Scientist: The target is an archaeal protein annotated as containing an RNA polymerase sigma factor 70 region 4 type 2 domain. Our antibody Fv faces a largely helical site that includes a short connecting loop.

Target: MKNNKKKEEYISIPSHVLKDRTLSVLEALVEYLKEKQNLTYHEISILINRDERNIWTVYSRAKKKRENARKRNKK

Starting Fv: VH: EVQLLESGGGLVRPGGSLRLSCAASEFTISDNWMVWVRQAPGKGLEWVSAIRNNNGKTYYADSVKSRFTISRDNSKNTLYLQMNSLRAEDTAVYYCARWNTGDMPGAGLWGRGTLVTVSS VL: QSVLTQPPSVSAAPGQKVAVSCSGSSSIKNMYDLSWYQQLPGTAPKLLIYDAISRPSGIPDRFSGSKSGTSATLGITGLQTGDEADYYCGTWDHSLDALVFGGGTRLTVL

In silico complex, binder last:
Amino acid sequence: MKNNKKKEEYISIPSHVLKDRTLSVLEALVEYLKEKQNLTYHEISILINRDERNIWTVYSRAKKKRENARKRNKK
Amino acid sequence: EVQLLESGGGLVRPGGSLRLSCAASEFTISDNWMVWVRQAPGKGLEWVSAIRNNNGKTYYADSVKSRFTISRDNSKNTLYLQMNSLRAEDTAVYYCARWNTGDMPGAGLWGRGTLVTVSS
Amino acid sequence: QSVLTQPPSVSAAPGQKVAVSCSGSSSIKNMYDLSWYQQLPGTAPKLLIYDAISRPSGIPDRFSGSKSGTSATLGITGLQTGDEADYYCGTWDHSLDALVFGGGTRLTVL
């Protein structure tokens, strides 16, 4: 029963989301789903079949990588 | 500037109706979760209703279900709350807010509120 | 009875620190997307903390968030009289399909 939702709905991911080499593929995907699609951690965990704690951690890493890149560019 | 502005509050008798509006500036409401939150005098925050980005799915607190309807008009970039069969317990300041997880995560953008008073 | 439970009040002197707790009922599985709000008297709520631990731009670092299991904590250090406000936690409860708020905590700075 729980796996049926993966087959019933589709979310399109623009290919340019994955062009950013600052982030891993999973980080870029989670960032897009959270920030551009406004999915909750719970919804993302169901959509991509990963533990919600893992999704939270991945997004936290993406935010930190973005922040570190910003600091380098300030100089 | 990015902002929300509520209007349509006022004094109404029990059983009456009001429609609240929330005009959004400098962002697109259909790209965001939009919520109504109310606060009765001297009380805490109480969520009322939400409408989801893109697909427009709606959610309601049990206390307002079947009496209130959340909607939006994307051409006017405006969120609405139609309130029917009003009761004294619906008296509150009504806020609209943008609730999302992106650039302004959580309810990071609130209007100033509009007062609804339901009284005989 | 509340899905999110907060103490009704906390107090401390200027310059000190306080913690405001937020505890989830059995319907709350985690606090990963919990937010904290400050409401100064006569004003709309203002977002202080999102995703349990993150500060929006413009929020001083003396405001901090933490989480453990189904509980979350707002920490405020270097208290100022301007911090006298009501503080709310809030989260989306997926089992209820509802945005839920705690009852609020009034901070008094003495």
């Amino acid at each position: 029963m729980k796996n049926n939702k993966k087959k019933e709905e589709y979310i399109s991911i623009p290919s340019h989301v994955l062009k950013d080499r600052t982030l891993s593929v999973l980080e870029a995907l989670v960032e897009y789903l959270k920030e551009k699609q406004n999915l909750t951690y719970h919804e993302i965990s169901i959509l991509i079949n990963r533990d919600e704690r893992n999704i939270w951690t991945v997004y936290s890493r993406a935010k930190k990588k973005r922040e570190n890149a910003r600091k380098r560019n300030k100089k | 500037e990015v902002q929300l502005l509520e209007s349509g509050g006022g004094l109404v008798r029990p059983g009456g109706s009001l429609r609240l509006s929330c005009a959004a500036s400098e962002f697109t409401i259909s790209d965001n979760w939009m919520v109504w939150v109310r606060q009765a005098p001297g009380k805490g925050l109480e969520w009322v209703s939400a409408i989801r980005n893109n697909n427009g799915k709606t959610y309601y607190a049990d206390s307002v279900k079947s009496r209130f309807t959340i909607s939006r008009d994307n051409s006017k970039n405006t969120l609405y709350l139609q309130m029917n069969s009003l009761r004294a317990e619906d008296t509150a300041v009504y806020y609209c807010a943008r609730w999302n997880t992106g650039d302004m995560p959580g309810a990071g953008l609130w209007g100033r509120g509009t007062l609804v008073t339901v009284s005989s | 009875q509340s899905v999110l439970t907060q103490p009704p009040s906390v107090s401390a002197a200027p310059g000190q620190k306080v913690a405001v707790s937020c505890s989830g009922s059995s319907s709350i599985k985690n606090m990963y997307d919990l937010s904290w709000y400050q409401q100064l008297p006569g004003t709309a709520p203002k977002l202080l903390i999102y995703d349990a631990i993150s500060r929006p731009s413009g929020i001083p670092d003396r405001f901090s968030g933490s989480k453990s299991g189904t509980s979350a904590t707002l920490g405020i250090t270097g208290l100022q009289t301007g911090d006298e406000a009501d503080y709310y936690c809030g989260t989306w409860d997926h089992s209820l399909d509802a945005l839920v708020f705690g009852g609020g905590t009034r901070l008094t700075v003495l």

Each chain is numbered sequentially. How does light-chain Asp51Leu fare?

Colleague: It ranks far lower. Like every outcome here, that is computed from the interface of a predicted structure, not measured. Asp51, in CDR-L2, forms salt bridges with target Lys34 and Lys63 and hydrogen-bonds to target Tyr41. Leucine can do neither, which probably explains why the mutant cannot be placed reliably.

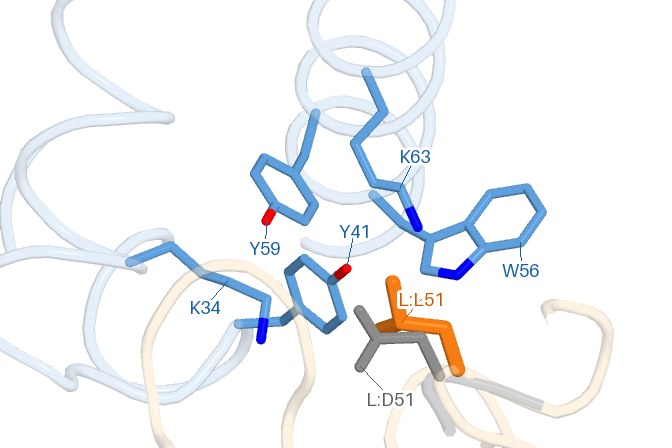
Light-chain Asp51Leu, overlaid on the earlier pose near target Lys34, Tyr41 and Lys63, with the old side chain gray, the new one orange and target residues blue. The close-ups each come from a single predicted structure, whose polar contacts are dashed; the text goes by what most predictions agree on, which may be fewer bonds.

Scientist: What about light-chain Asp33Tyr?

Colleague: Predicted binding is much weaker. Asp33, in CDR-L1, rests against target Tyr41. A large ring may not fit there, though the mutant's position is too uncertain to tell.

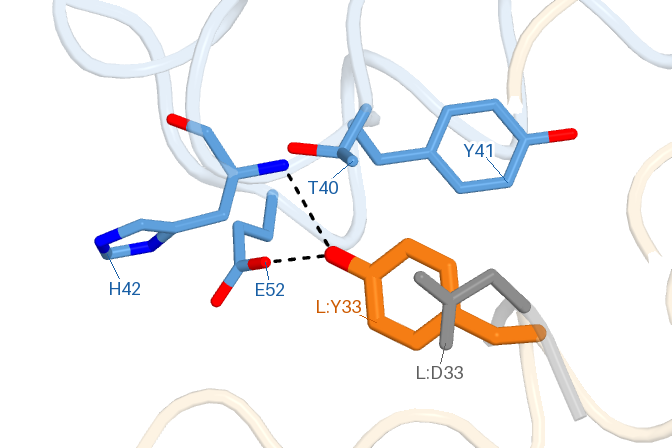
Light-chain Asp33Tyr beside target Thr40, Tyr41, His42 and Glu52.

Scientist: Heavy-chain Gly102Glu + light-chain Tyr32Ile?

Colleague: The pair ranks about level, so the start remains the incumbent. In CDR-H3, glycine only grazes the target, whereas glutamate lies against target Glu35 and pairs with Lys36. In CDR-L1, isoleucine keeps tyrosine's packing on target Tyr41, Glu52, Arg53 and Trp56, suggesting that an aromatic ring is optional.

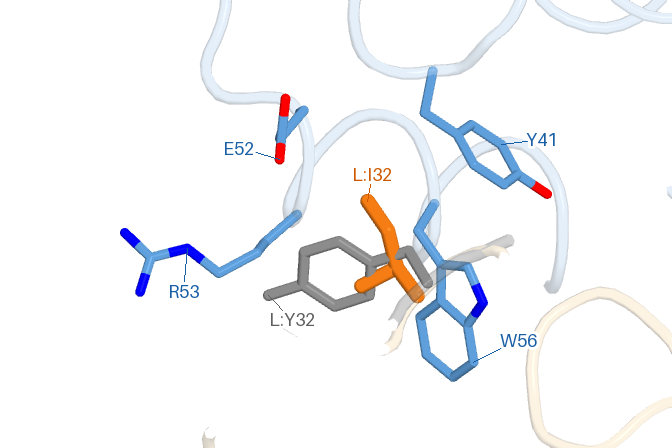
Light-chain Tyr32Ile among target Tyr41, Glu52, Arg53 and Trp56.

Scientist: And light-chain Tyr32Asp?

Colleague: It is far inferior by the score, with no dependable pose. Unlike tyrosine or isoleucine, aspartate offers little nonpolar surface to target Tyr41 and Trp56, and its charge may repel target Glu52.

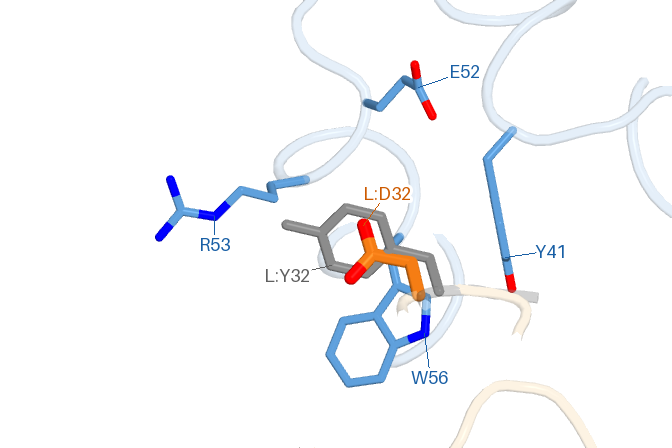
Light-chain Tyr32Asp with target Tyr41, Glu52, Arg53 and Trp56.

Scientist: What does heavy-chain Thr101Trp do?

Colleague: It is expected to reduce affinity. Thr101, in CDR-H3, hydrogen-bonds to the backbone of target Lys34. Tryptophan bonds through its own backbone to target Lys34 and Asn38, and covers Asn38, Leu39 and Thr40. Perhaps the small hydroxyl-bearing side chain suits this spot better, despite the added packing.

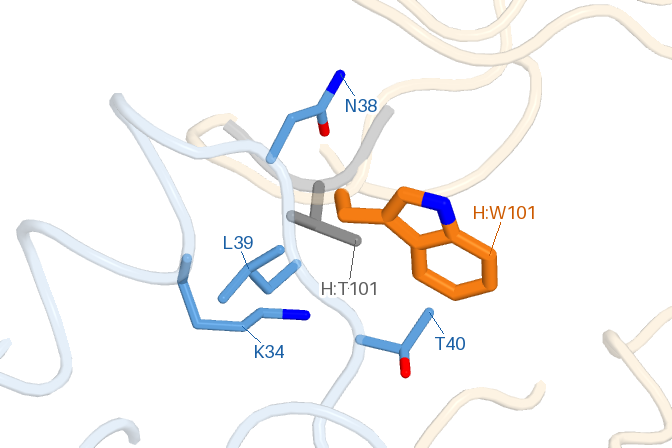
Heavy-chain Thr101Trp next to target Lys34, Asn38, Leu39 and Thr40.

Scientist: Light-chain Ser54Tyr?

Colleague: This mutant is predicted to bind more tightly and becomes the incumbent. The CDR-L2 serine hydrogen-bonds to target Lys63. Tyrosine instead bonds to target Ser60 while lying against Lys63, plausibly using both its hydroxyl and its ring. Heavy-chain Asn100 and Thr101 also gain hydrogen bonds, to target Asn38 and the Leu39 backbone respectively.

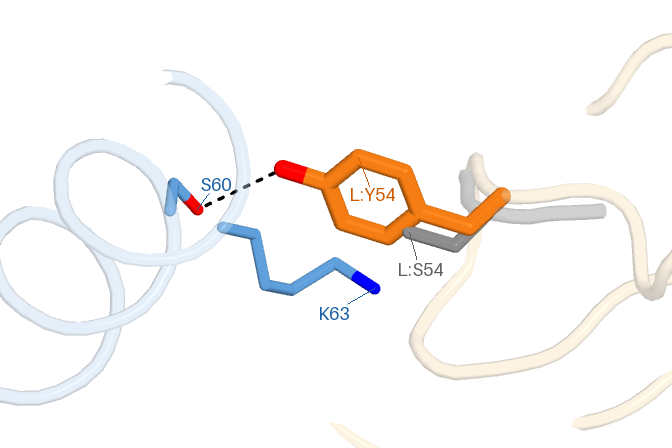
Light-chain Ser54Tyr with target Ser60 and Lys63.

Scientist: How about heavy-chain Asp103Arg + light-chain Tyr54Lys?

Colleague: It ranks lower than the incumbent. Asp103, in CDR-H3, hardly reaches the target; arginine forms a salt bridge with target Glu35 but approaches the positive Lys36 and Lys63. The light-chain lysine gives up tyrosine's bond and packing, and heavy-chain Thr101 loses bonds to target Lys34 and Asn38. Either edit could be responsible.

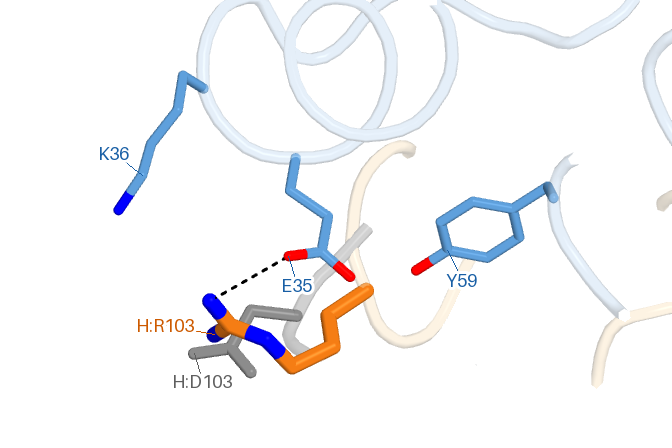
Heavy-chain Asp103Arg near target Glu35, Lys36 and Tyr59.

Scientist: Heavy-chain Asn54Asp?

Colleague: By the model, it is less likely to bind. This CDR-H2 asparagine just brushes target Gln37, and aspartate makes no lasting contact. Heavy-chain Asn100 loses its bond to target Asn38, so the cost may be indirect.

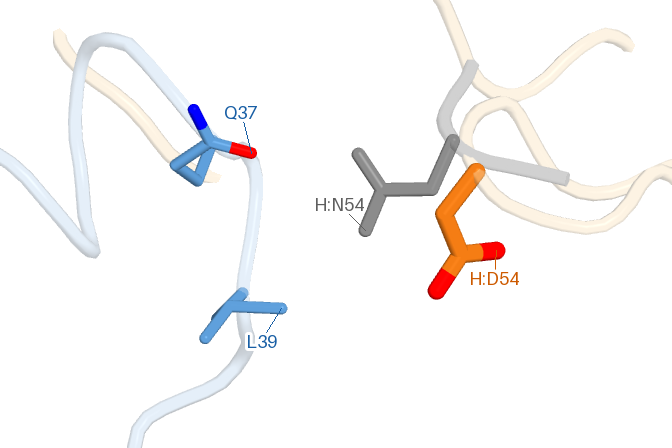
Heavy-chain Asn54Asp near target Gln37 and Leu39.

Scientist: What happens with heavy-chain Asn100Leu + light-chain Asp51Trp?

Colleague: Expected affinity falls sharply, and no trustworthy pose emerges. Leucine cannot keep the CDR-H3 asparagine's bond to target Asn38, and tryptophan removes the salt bridge to target Lys34. Losing Asp51 was costly before, so the heavy-chain edit's share is unclear.

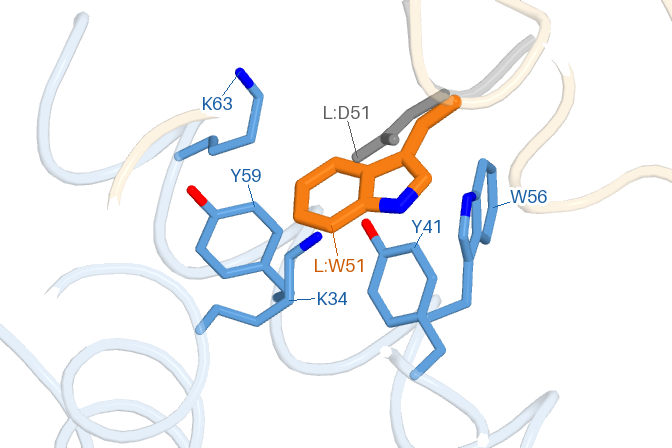
Light-chain Asp51Trp, overlaid on the earlier pose near target Lys34, Tyr41 and Lys63.

Scientist: Heavy-chain Gly102Tyr + light-chain Asp33Phe?

Colleague: That ranks far lower, without a convincing placement. Rings replace a glycine skimming target Lys34, Glu35 and Asn38, and the aspartate against target Tyr41. The result echoes light-chain Asp33Tyr, so crowding there is plausible, but the two edits cannot be separated.

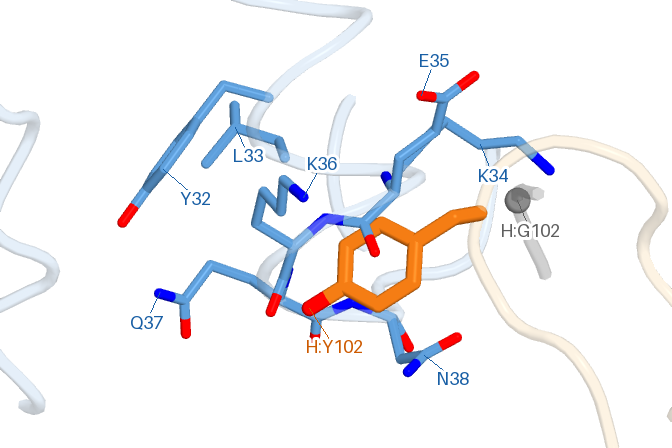
Heavy-chain Gly102Tyr, overlaid on the earlier pose near target Lys34, Glu35 and Asn38.

Scientist: And heavy-chain Gly102Arg?

Colleague: It is superior by the score and takes over as incumbent. Where glycine offered almost nothing, arginine lies along target Glu35 and hydrogen-bonds to its backbone and to Asn38. Its reach and hydrogen-bond donors may help, although neighbors rearrange too: heavy-chain Arg52 gains a bond to the target Asn38 backbone, while heavy-chain Trp33 and Thr101 lose bonds.

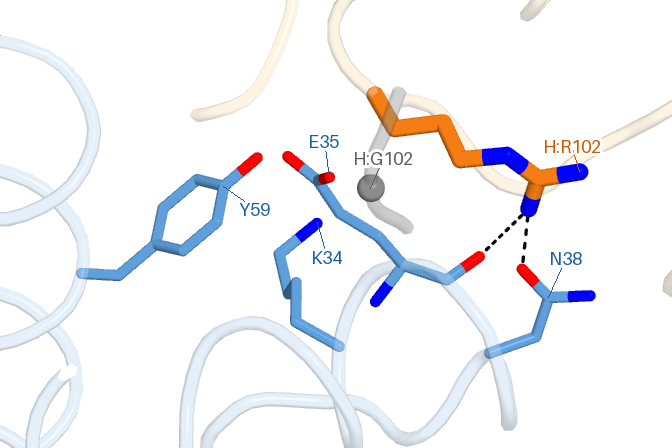
Heavy-chain Gly102Arg with target Lys34, Glu35, Asn38 and Tyr59.

Scientist: Heavy-chain Arg52Pro?

Colleague: The mutant is predicted to bind far more weakly. Arg52, in CDR-H2, supplies that backbone bond and a salt bridge to target Glu43. Proline holds no stable contact, the pose moves, and heavy-chain Trp33, Thr101 and Arg102 lose contacts too. Arginine seems to anchor this side, though proline may also distort the loop.

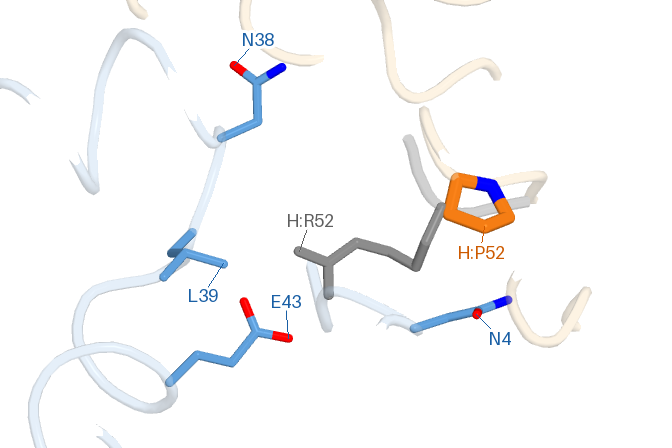
Heavy-chain Arg52Pro near target Asn38, Leu39 and Glu43.

Scientist: How does heavy-chain Asn54His + light-chain His94Asn compare?

Colleague: The pair is expected to enhance affinity, making it the new incumbent. The heavy-chain histidine settles against target Gln37 and Leu39, where asparagine scarcely reached. In CDR-L3, the new asparagine keeps the bond to target Thr40 and packing on His42, but no longer packs on Thr40 or Glu43. Heavy-chain Asn53 gains bonds to target Asn38 and the Lys36 backbone, while heavy-chain Asp31 and Arg102 lose theirs to Asn38. A closer CDR-H2 fit may contribute, but neither edit is tested alone.

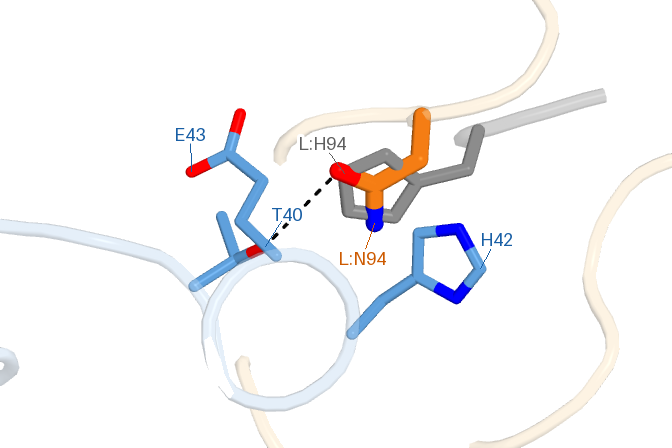
Light-chain His94Asn beside target Thr40, His42 and Glu43.

Scientist: Heavy-chain Asn32Asp?

Colleague: Its rank is essentially unchanged, so the incumbent stays. Either residue at this CDR-H1 position only skims target Asn38, apparently leaving the new charge little to act on.

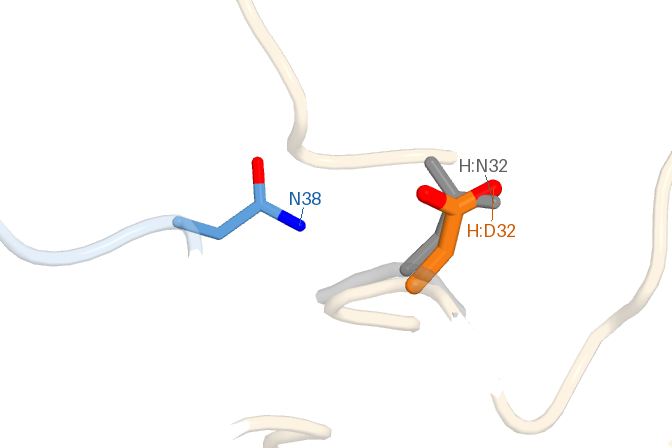
Heavy-chain Asn32Asp near target Asn38.

Scientist: What of heavy-chain Asp31Glu?

Colleague: Predicted affinity is about the same, and the edit is not kept. Both CDR-H1 acids remain at the fringe of target Lys36 and Asn38; the extra length finds no new partner.

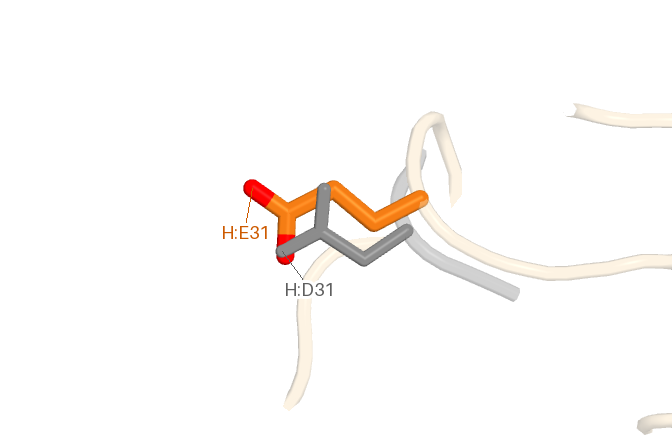
Heavy-chain Asp31Glu, with no target residue close enough to be drawn.

Scientist: Light-chain Ile53Leu?

Colleague: It is comparable by the score, so isoleucine stays. Both pack from CDR-L2 onto target Trp56, whose broad ring seems to accept either branching pattern.

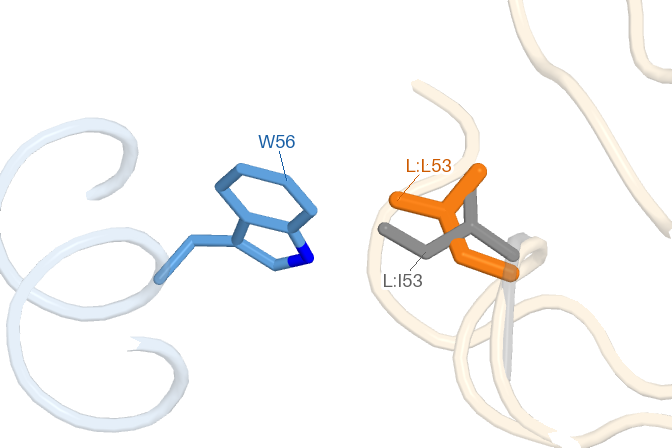
Light-chain Ile53Leu against target Trp56.

Scientist: And heavy-chain Arg102Gly?

Colleague: It ranks about even, and the incumbent keeps arginine. By now Arg102 forms a salt bridge with target Glu35 but sits near the like-charged Lys36. Glycine sheds both interactions, while heavy-chain Asp103 gains a backbone bond to target Tyr59. These effects may cancel, so arginine's earlier advantage appears to depend on its surroundings.

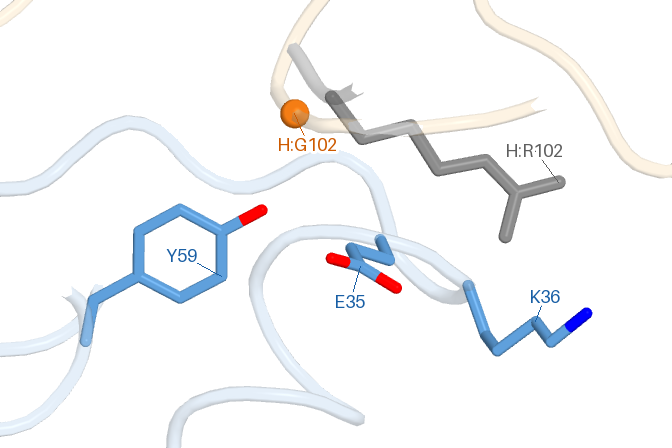
Heavy-chain Arg102Gly near target Glu35, Lys36 and Tyr59.

Scientist: Which design comes out best overall?

Colleague: The one carrying heavy-chain Asn54His + Gly102Arg and light-chain Ser54Tyr + His94Asn. It ranks far higher than the start, with a confidently predicted interface.

Final Fv: VH: EVQLLESGGGLVRPGGSLRLSCAASEFTISDNWMVWVRQAPGKGLEWVSAIRNHNGKTYYADSVKSRFTISRDNSKNTLYLQMNSLRAEDTAVYYCARWNTRDMPGAGLWGRGTLVTVSS VL: QSVLTQPPSVSAAPGQKVAVSCSGSSSIKNMYDLSWYQQLPGTAPKLLIYDAIYRPSGIPDRFSGSKSGTSATLGITGLQTGDEADYYCGTWDNSLDALVFGGGTRLTVL

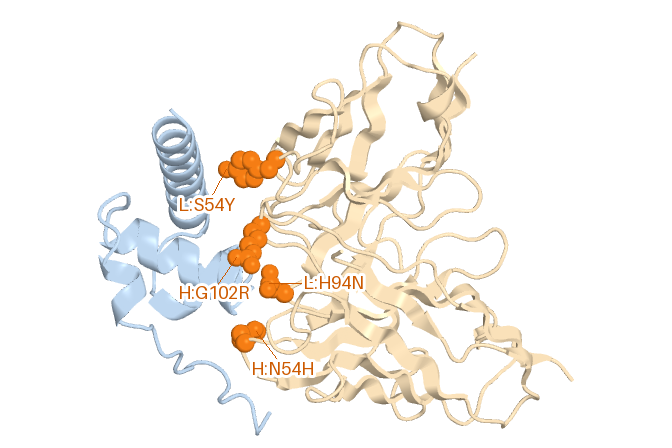
The final complex, with the target pale blue, the binder pale orange and side chains that differ from the start as orange spheres.

Scientist: So what does this target want from a binder?

Colleague: The predictions favor two charged anchors: light-chain Asp51 facing target Lys34 and Tyr41, and heavy-chain Arg52 facing target Glu43. Around target Trp56 they favor nonpolar surface, with tyrosine or possibly isoleucine at light-chain 32 and either isoleucine or leucine at 53. Light-chain Tyr54 adds a ring against target Lys63 and a bond to Ser60.

Along the target loop from Asn38 to Thr40, they favor compact hydrogen-bonding residues such as heavy-chain Asn53 and Thr101, with heavy-chain His54 and light-chain Asn94 supported as a pair. Arginine at heavy-chain 102 helps in one setting but is dispensable later, and conservative edits at heavy-chain 31 and 32 matter little.

They disfavor replacing the anchors with hydrophobic residues or proline, putting large rings at light-chain 33 or heavy-chain 101, and placing aspartate at light-chain 32 or heavy-chain 54.